# Side-chain swaps in a minibinder against D-ribose pyranase

The target was D-ribose pyranase from Shewanella halifaxensis.

Target sequence: MNKHALLNADMNYLVATLGHTDEVAICDAGLPIPAAVQRIDLALTHGVPSFIATVKIWLASSQIEGVVLAQEFADVSPECHQALLVEIEAEQLATGRTFSIEYVSHEAFKQRTHNSRAVIRTGECTPYANVIFKTGVVF

Starting binder: GDDDDEERMRKNEREAKKILRRYDKKFDRAVKDKDPEEAEELARQFARKVMKQVFASKDEKQRERFLKEAKKMLKKWRKRFRKMKNQ

Structure prediction before any mutation:
Amino acid sequence: MNKHALLNADMNYLVATLGHTDEVAICDAGLPIPAAVQRIDLALTHGVPSFIATVKIWLASSQIEGVVLAQEFADVSPECHQALLVEIEAEQLATGRTFSIEYVSHEAFKQRTHNSRAVIRTGECTPYANVIFKTGVVF
Amino acid sequence: GDDDDEERMRKNEREAKKILRRYDKKFDRAVKDKDPEEAEELARQFARKVMKQVFASKDEKQRERFLKEAKKMLKKWRKRFRKMKNQ
Repeated sequence: MNKHALLNADMNYLVATLGHTDEVAICDAGLPIPAAVQRIDLALTHGVPSFIATVKIWLASSQIEGVVLAQEFADVSPECHQALLVEIEAEQLATGRTFSIEYVSHEAFKQRTHNSRAVIRTGECTPYANVIFKTGVVF
Repeated sequence: GDDDDEERMRKNEREAKKILRRYDKKFDRAVKDKDPEEAEELARQFARKVMKQVFASKDEKQRERFLKEAKKMLKKWRKRFRKMKNQ
């Protein structure tokens, strides 16, 4: 059994093969995913797995350097947006690193996912609960 | 009112001190048990508790003071963790 909390095989392969600045999206259940981008579909049912639970595992399993969010996220879904910021800021505190945080329109967000190595789909039903993580280096 | 704000600030200060004391003990135990994976997990749990409390506080100076204390504690335990790994 893998000792780390991340058990999903496709996500472990993704983490092991990421290069510096590669982008990975984690999304709600409804986000359109480009056909040419790898889909890692975790959704079991409504709310399972949640967006935040998936983000927690991703942050514990990979080194990021930046985050991209839709501008609409904070206005429409403020509680989920704040929960995400708690996780991002906690990771900065725990590691001593500083991450970039970029807000774009939701339309620009969707366009940017075309450049992602993969999109990880959750069961999250909260509107705009999507994030793009930019991969950093551990050295 | 102002009295409710002062009580909220005192509650936040008590909670912050409780978080620091609780995790200081947990980190000490993880180092003594020579469990580096536990120490890493504790660092994330601690940081999460700290940031939740920071976002709950409306007073900027209170937030800055708590963050400074949390960073100091993490620096202390990172140093002990590195020493443990190198032995």

However plausible they seem, the structures and binding effects described here were computed, not measured.

## 1. Positions 43 and 47

The starting binder served as the template, the design to beat. In its second helix, this variant swapped alanine 43 to arginine and alanine 47 to aspartate. Ala43 had grazed the target's Ala94, while Ala47 had nestled against target Ala90, Leu93 and Ala94.

Predicted binding was far weaker, and no reliable binding position emerged. Burying a carboxylate against this nonpolar patch was probably costly, though the arginine may have contributed.

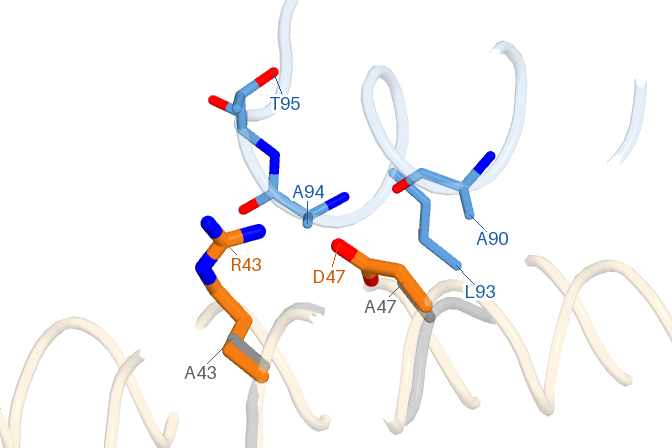
Alanine 47 to aspartate and alanine 43 to arginine, overlaid on the template's pose, with old side chains gray, new ones orange, and target Ala90, Leu93, Ala94 and Thr95 blue. These views use one predicted model apiece and draw its polar contacts as dashes; the text goes by what most predictions agree on, which may be fewer bonds.

## 2. Positions 37 and 47

The swaps were glutamate 37 to glutamine and alanine 47 to arginine. Glu37 had made no consistent contact, whereas Ala47 had faced target Ala90, Leu93 and Ala94.

The result was a large predicted loss. Gln37 stayed off the interface and Arg47 kept alanine's neighbors, but binder Arg44 lost target Ala60 and its salt bridge to Glu91, and binder Val50 lost target Leu93. The long side chain may have wedged the helices apart.

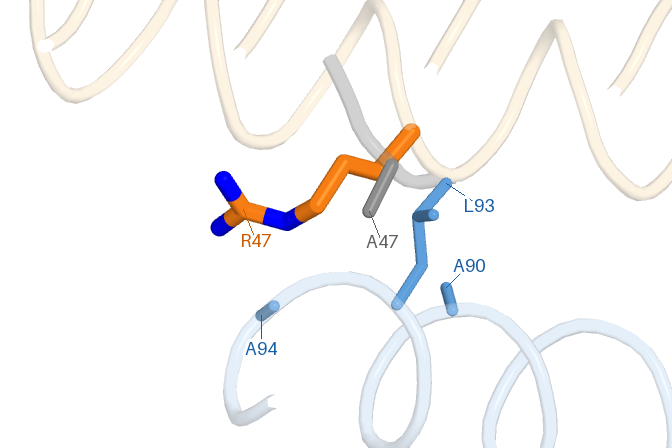
Alanine 47 to arginine, beside target Ala90, Leu93 and Ala94.

## 3. Positions 50 and 55

This variant changed valine 50 to alanine and phenylalanine 55 to methionine, both in the second helix. Val50 had leaned on target Leu93, and Phe55 had covered target Gln82, Leu85, Val86 and Glu89.

The pair was predicted to impair binding severely. Ala50 hardly reached Leu93 and Met55 held only Val86, although binder Leu74 picked up target Ala94. Both swaps reduced nonpolar coverage, which likely explained the loss.

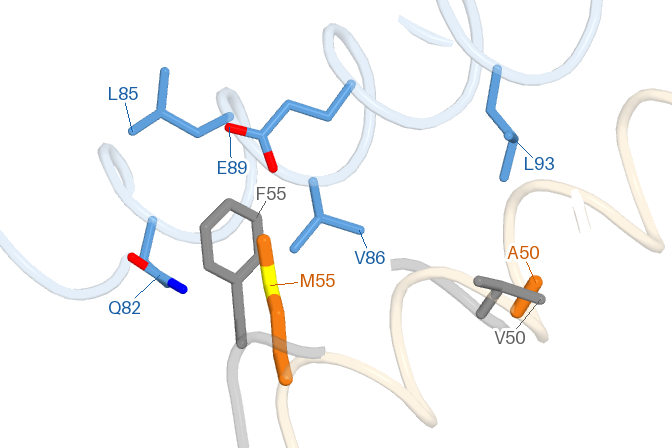
Phenylalanine 55 to methionine and valine 50 to alanine, with target Gln82, Leu85, Val86, Glu89 and Leu93.

## 4. Positions 51 and 52

Adjacent binder residues changed: methionine 51 to histidine and lysine 52 to tryptophan. Met51 had rested on target Glu89 and Ala90, and Lys52 on target Val86.

Predicted binding weakened sharply, and the binder could not be placed with confidence. A polar, rigid histidine may have been a poor substitute for pliable methionine, or tryptophan may have crowded Val86.

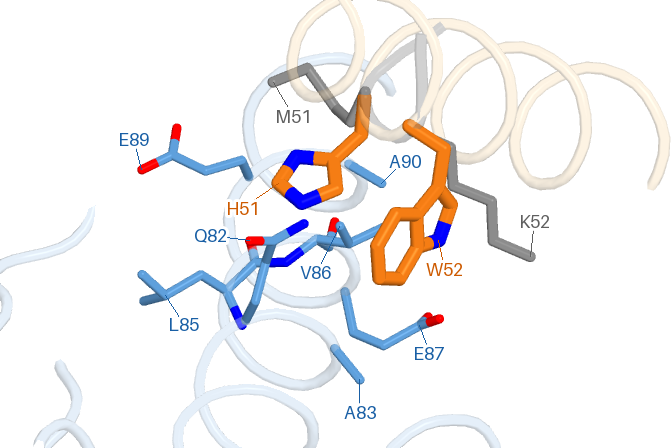
Methionine 51 to histidine and lysine 52 to tryptophan, overlaid on the template's pose near target Val86, Glu89 and Ala90.

## 5. Positions 43 and 47

Here the swaps were alanine 43 to phenylalanine and alanine 47 to tryptophan. The first alanine had skimmed target Ala94, and the second had sat against target Ala90, Leu93 and Ala94.

These rings were predicted to diminish binding greatly, leaving no dependable model of the complex. Although the patch was nonpolar, it probably offered too little room for aromatic side chains.

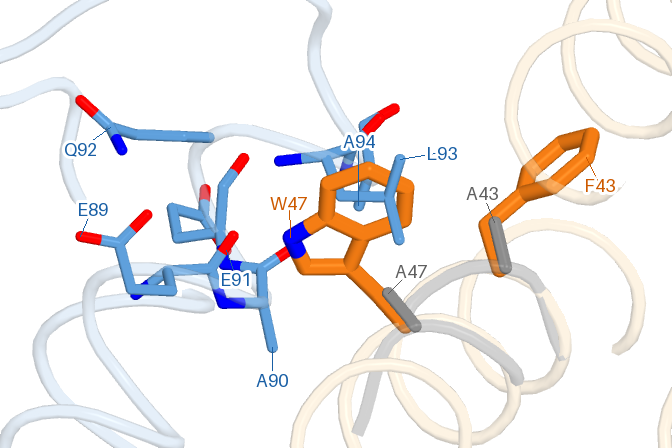
Alanine 47 to tryptophan and alanine 43 to phenylalanine, overlaid on the template's pose near target Ala90, Leu93 and Ala94.

## 6. Positions 44 and 47

This variant combined arginine 44 to glutamine with alanine 47 to tryptophan. Arg44 had touched target Ala60 and formed a salt bridge with Glu91, while Ala47 had met target Ala90, Leu93 and Ala94.

A large predicted loss followed, with no convincing arrangement on the target. Neutral glutamine could not have kept the salt bridge, but the tryptophan shared with variant 5 also made crowding a likely cause.

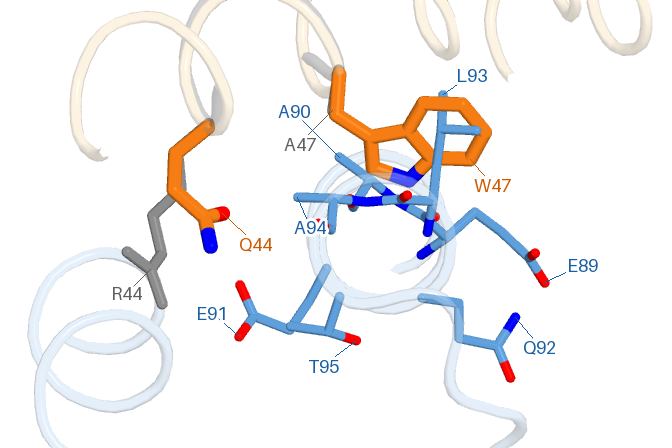
Alanine 47 to tryptophan and arginine 44 to glutamine, overlaid on the template's pose near target Ala90, Glu91, Leu93 and Ala94.

## 7. Positions 51 and 71

The swaps were methionine 51 to glycine and, in the third helix, lysine 71 to arginine. Met51 had lain across target Glu89 and Ala90, and Lys71 along target Leu93.

Predicted binding was much weaker, and the binder's placement became uncertain. Glycine removes the side chain and tends to destabilize helices, making it the likelier cause, though its effect was not isolated.

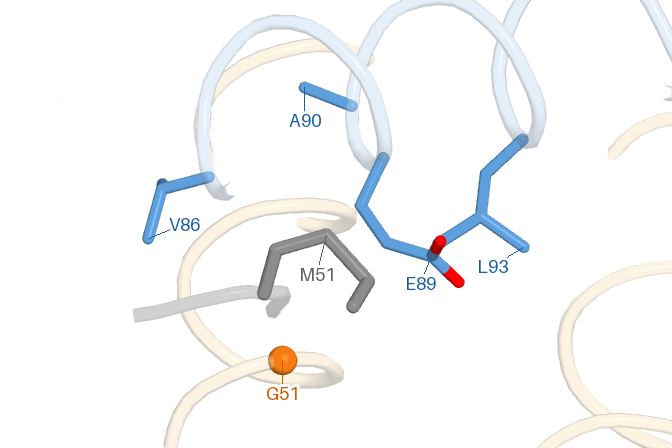
Methionine 51 to glycine, with target Val86, Glu89, Ala90 and Leu93.

## 8. Positions 37 and 47

This variant swapped glutamate 37 to leucine and alanine 47 to leucine. Glu37 had lacked a regular partner, while Ala47 had fitted against target Ala90, Leu93 and Ala94.

Together they were predicted to impair binding heavily, and no trustworthy complex resulted. With position 37 outside the interface, the simplest reading was that even leucine overfilled the space at 47.

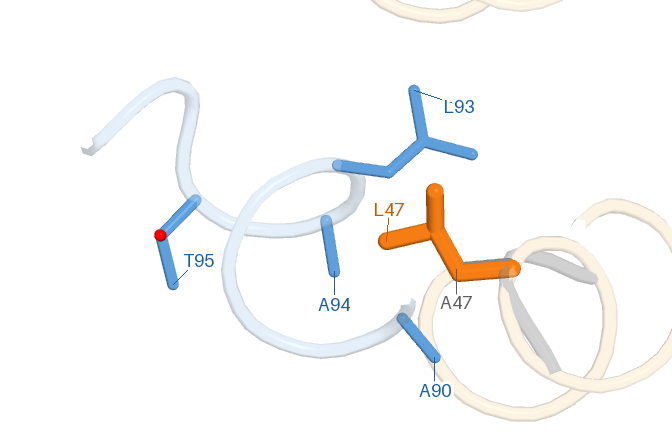
Alanine 47 to leucine, overlaid on the template's pose near target Ala90, Leu93, Ala94 and Thr95.

## 9. Positions 70 and 78

Both swaps fell in the third helix: alanine 70 to glutamine and arginine 78 to alanine. Ala70 had brushed target Leu93, and Arg78 had hydrogen-bonded to the backbone of target Leu93 and Ala94.

The predicted loss was large, with no well-defined binding position. Alanine's side chain cannot donate hydrogen bonds, so an anchor at the end of the target helix was probably lost. Glutamine may also have crowded Leu93.

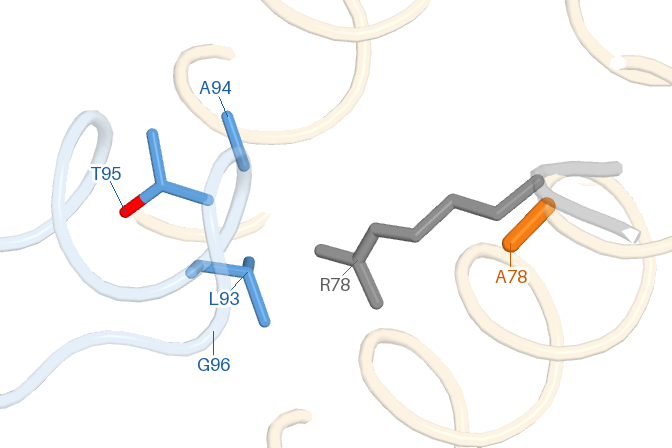
Arginine 78 to alanine, overlaid on the template's pose near target Leu93, Ala94, Thr95 and Gly96.

## 10. Positions 43 and 74

This variant changed alanine 43 to lysine and leucine 74 to tyrosine. Ala43 had only just reached target Ala94, while Leu74, in the third helix, had pressed on target Leu93.

Predicted binding was weaker. Lys43 remained marginal, Tyr74 spread over Leu93 and Ala94, and binder Ala70 closed in on Leu93. However, binder Arg78 lost its hydrogen bonds to the target backbone. The ring may have displaced that anchor, costing more than the extra packing returned.

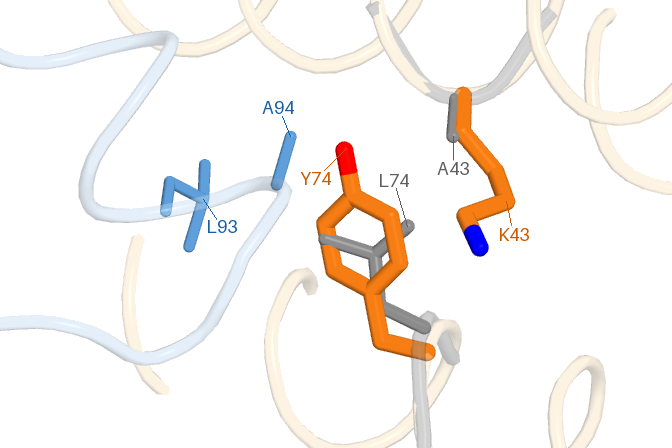
Leucine 74 to tyrosine and alanine 43 to lysine, with target Leu93 and Ala94.

## 11. Positions 70 and 71

The swaps were alanine 70 to valine and lysine 71 to arginine. Both original residues had faced target Leu93, Ala70 loosely and Lys71 closely.

This combination was predicted to diminish binding. The roles reversed, with Val70 settling against Leu93 and Arg71 scarcely reaching it. Valine's added contact perhaps failed to replace that of lysine's hydrocarbon stem, and its branched shape is also less suited to a helix.

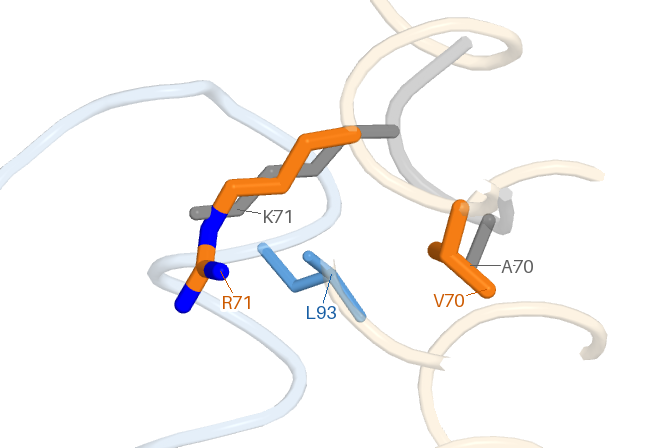
Lysine 71 to arginine and alanine 70 to valine, beside target Leu93.

## 12. Positions 51 and 74

This variant swapped methionine 51 to glutamine and leucine 74 to glutamine. Met51 had contacted target Glu89 and Ala90, and Leu74 had contacted target Leu93.

Predicted binding came out far weaker, and the binder sat differently. Gln51 now met target Gln82 and Leu85, while Gln74 met Glu89. Replacing oily side chains with amides probably removed packing that had held the original alignment.

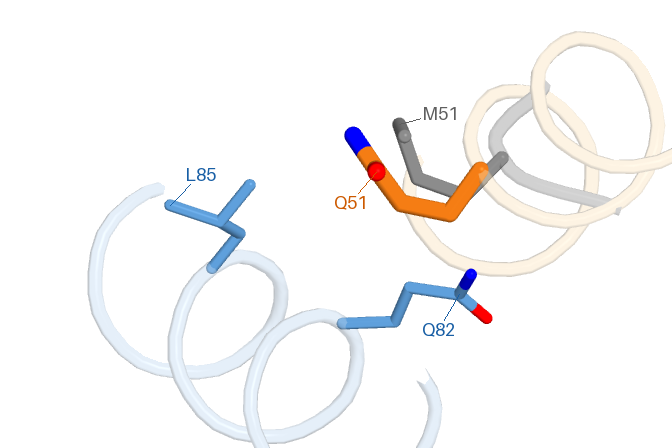
Methionine 51 to glutamine near target Gln82 and Leu85, with the template overlaid on the variant's pose.

## 13. Positions 48 and 74

The swaps were arginine 48 to glutamine and leucine 74 to methionine. Arg48 had lain against target Lys56, a like charge, and Glu87, with which it formed a salt bridge. Leu74 had rested on target Leu93.

The outcome was a predicted loss. Gln48 hydrogen-bonded to Glu87, and Met74 reached both Leu93 and Ala94. Arginine's salt bridge and packing may have outweighed its repulsion from Lys56, although the methionine could share responsibility.

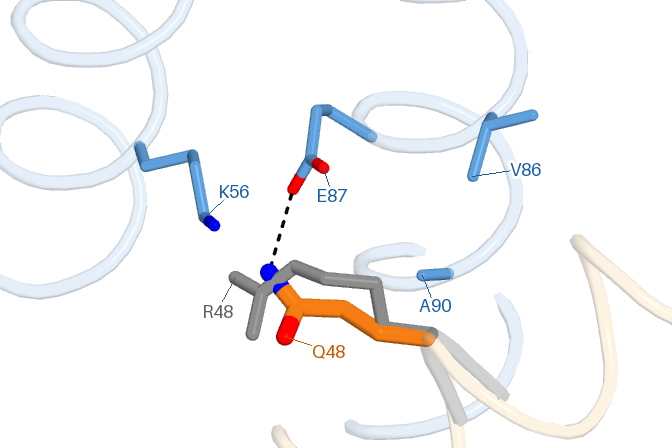
Arginine 48 to glutamine, with target Lys56, Val86, Glu87 and Ala90.

## 14. Positions 20 and 63

This variant changed leucine 20 to methionine in the first helix and arginine 63 to lysine in the third. Neither original residue had consistently touched the target.

Predicted binding was stronger, and the variant became the template, carrying both swaps forward. Met20 and Lys63 also stayed off the interface, while binder Ala70 gained contact with target Leu93. That contact had also appeared in variant 10, so it did not explain the gain by itself. A subtle adjustment of the binder's helices was one possibility.

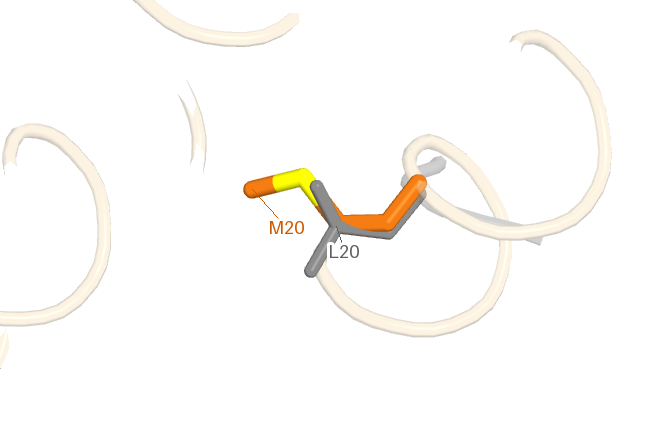
Leucine 20 to methionine, with no target residue near enough to be drawn.

## 15. Positions 50 and 55

On the new template, the swaps were valine 50 to arginine and phenylalanine 55 to asparagine. Val50 had adjoined target Leu93, and Phe55 had spanned target Gln82, Leu85, Val86 and Glu89.

They were predicted to impair binding. Arg50 still lay against Leu93, but Asn55 only brushed Gln82 and Val86. Binder Leu74 and Arg78 gained contacts with target Ala94 and Thr95, respectively. Those additions apparently could not make up for the missing aromatic ring.

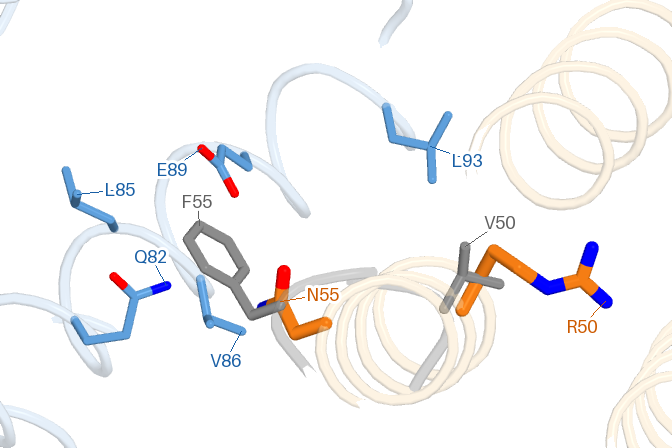
Phenylalanine 55 to asparagine and valine 50 to arginine, with target Gln82, Leu85, Val86, Glu89 and Leu93.

## 16. Positions 47 and 51

This variant swapped alanine 47 to valine and methionine 51 to tryptophan. In the template, Ala47 had touched target Ala90, Leu93 and Ala94, and Met51 had touched target Glu89, Ala90 and Leu93.

Predicted binding weakened greatly, and the binder shifted along the target. Val47 landed on target Val86 and Glu89, and Trp51 on Gln82 and Leu85. The added bulk probably no longer fitted around Ala90.

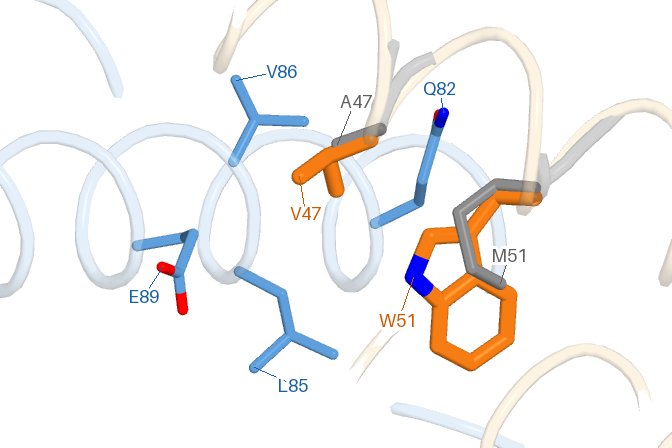
Methionine 51 to tryptophan and alanine 47 to valine near target Gln82, Leu85, Val86 and Glu89, with the template overlaid on the variant's pose.

## 17. Positions 47 and 78

The swaps were alanine 47 to serine and arginine 78 to lysine. Ala47 had sat against target Ala90, Leu93 and Ala94, and Arg78 had hydrogen-bonded to the backbone of target Leu93 and Ala94.

The pair was predicted to boost binding, and both swaps entered the template. Ser47 kept alanine's contacts and added a hydrogen bond to the Ala94 backbone. Lys78 bonded to the backbone of Ala94 but not Leu93. Serine was probably small enough to add a polar contact without crowding, though neither swap was tested alone.

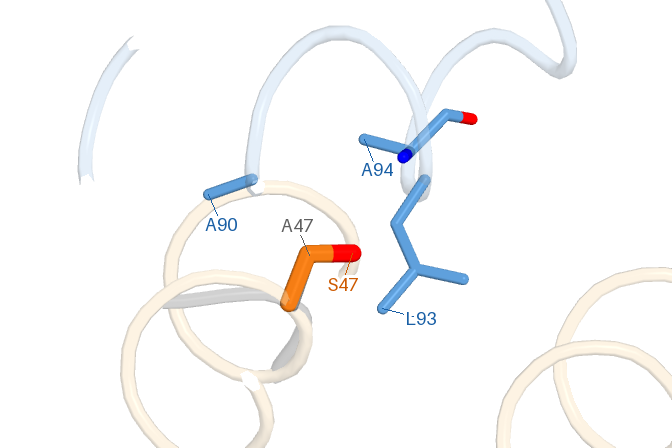
Alanine 47 to serine, beside target Ala90, Leu93 and Ala94.

## The resulting design and what the target favored

Variant 17 was predicted to be the best overall, differing from the start by Met20, Ser47, Lys63 and Lys78.

Final binder: GDDDDEERMRKNEREAKKIMRRYDKKFDRAVKDKDPEEAEELARQFSRKVMKQVFASKDEKQKERFLKEAKKMLKKWKKRFRKMKNQ

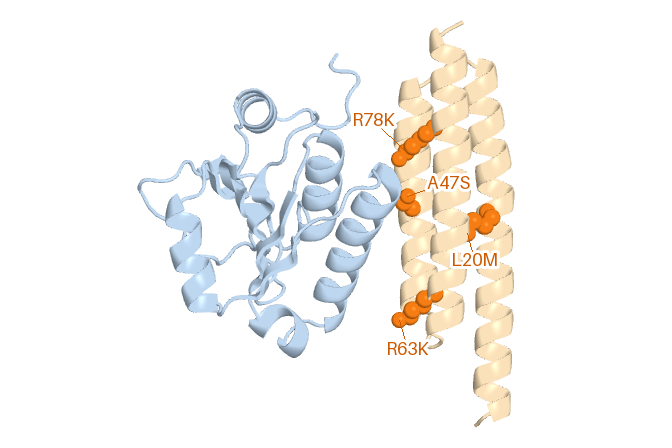
The whole final complex, with the target pale blue, the binder pale orange, and side chains that differ from the start as orange spheres.

Because swaps came in pairs, preferences at single positions remained inferences. Most clearly, the predictions favored a very small residue, serine or alanine, at binder position 47, opposite target Ala90, Leu93 and Ala94. Every variant with anything larger there suffered a large predicted loss.

The predictions also favored flexible, nonpolar Met51, aromatic Phe55 over target Leu85 and Val86, and a collar of binder Val50, Ala70, Lys71 and Leu74 around target Leu93. Around this core, they favored binder Arg44 and Arg48 paired with target Glu91 and Glu87, and a long hydrogen-bond donor, lysine or arginine, at position 78 to reach the target's Ala94 backbone.

The changes to avoid, by these predictions, were bulk or charge at 47, glycine, polar or bulky replacements at 51, removal of the ring at 55, and extra packing bought at the expense of a salt bridge or the backbone anchor.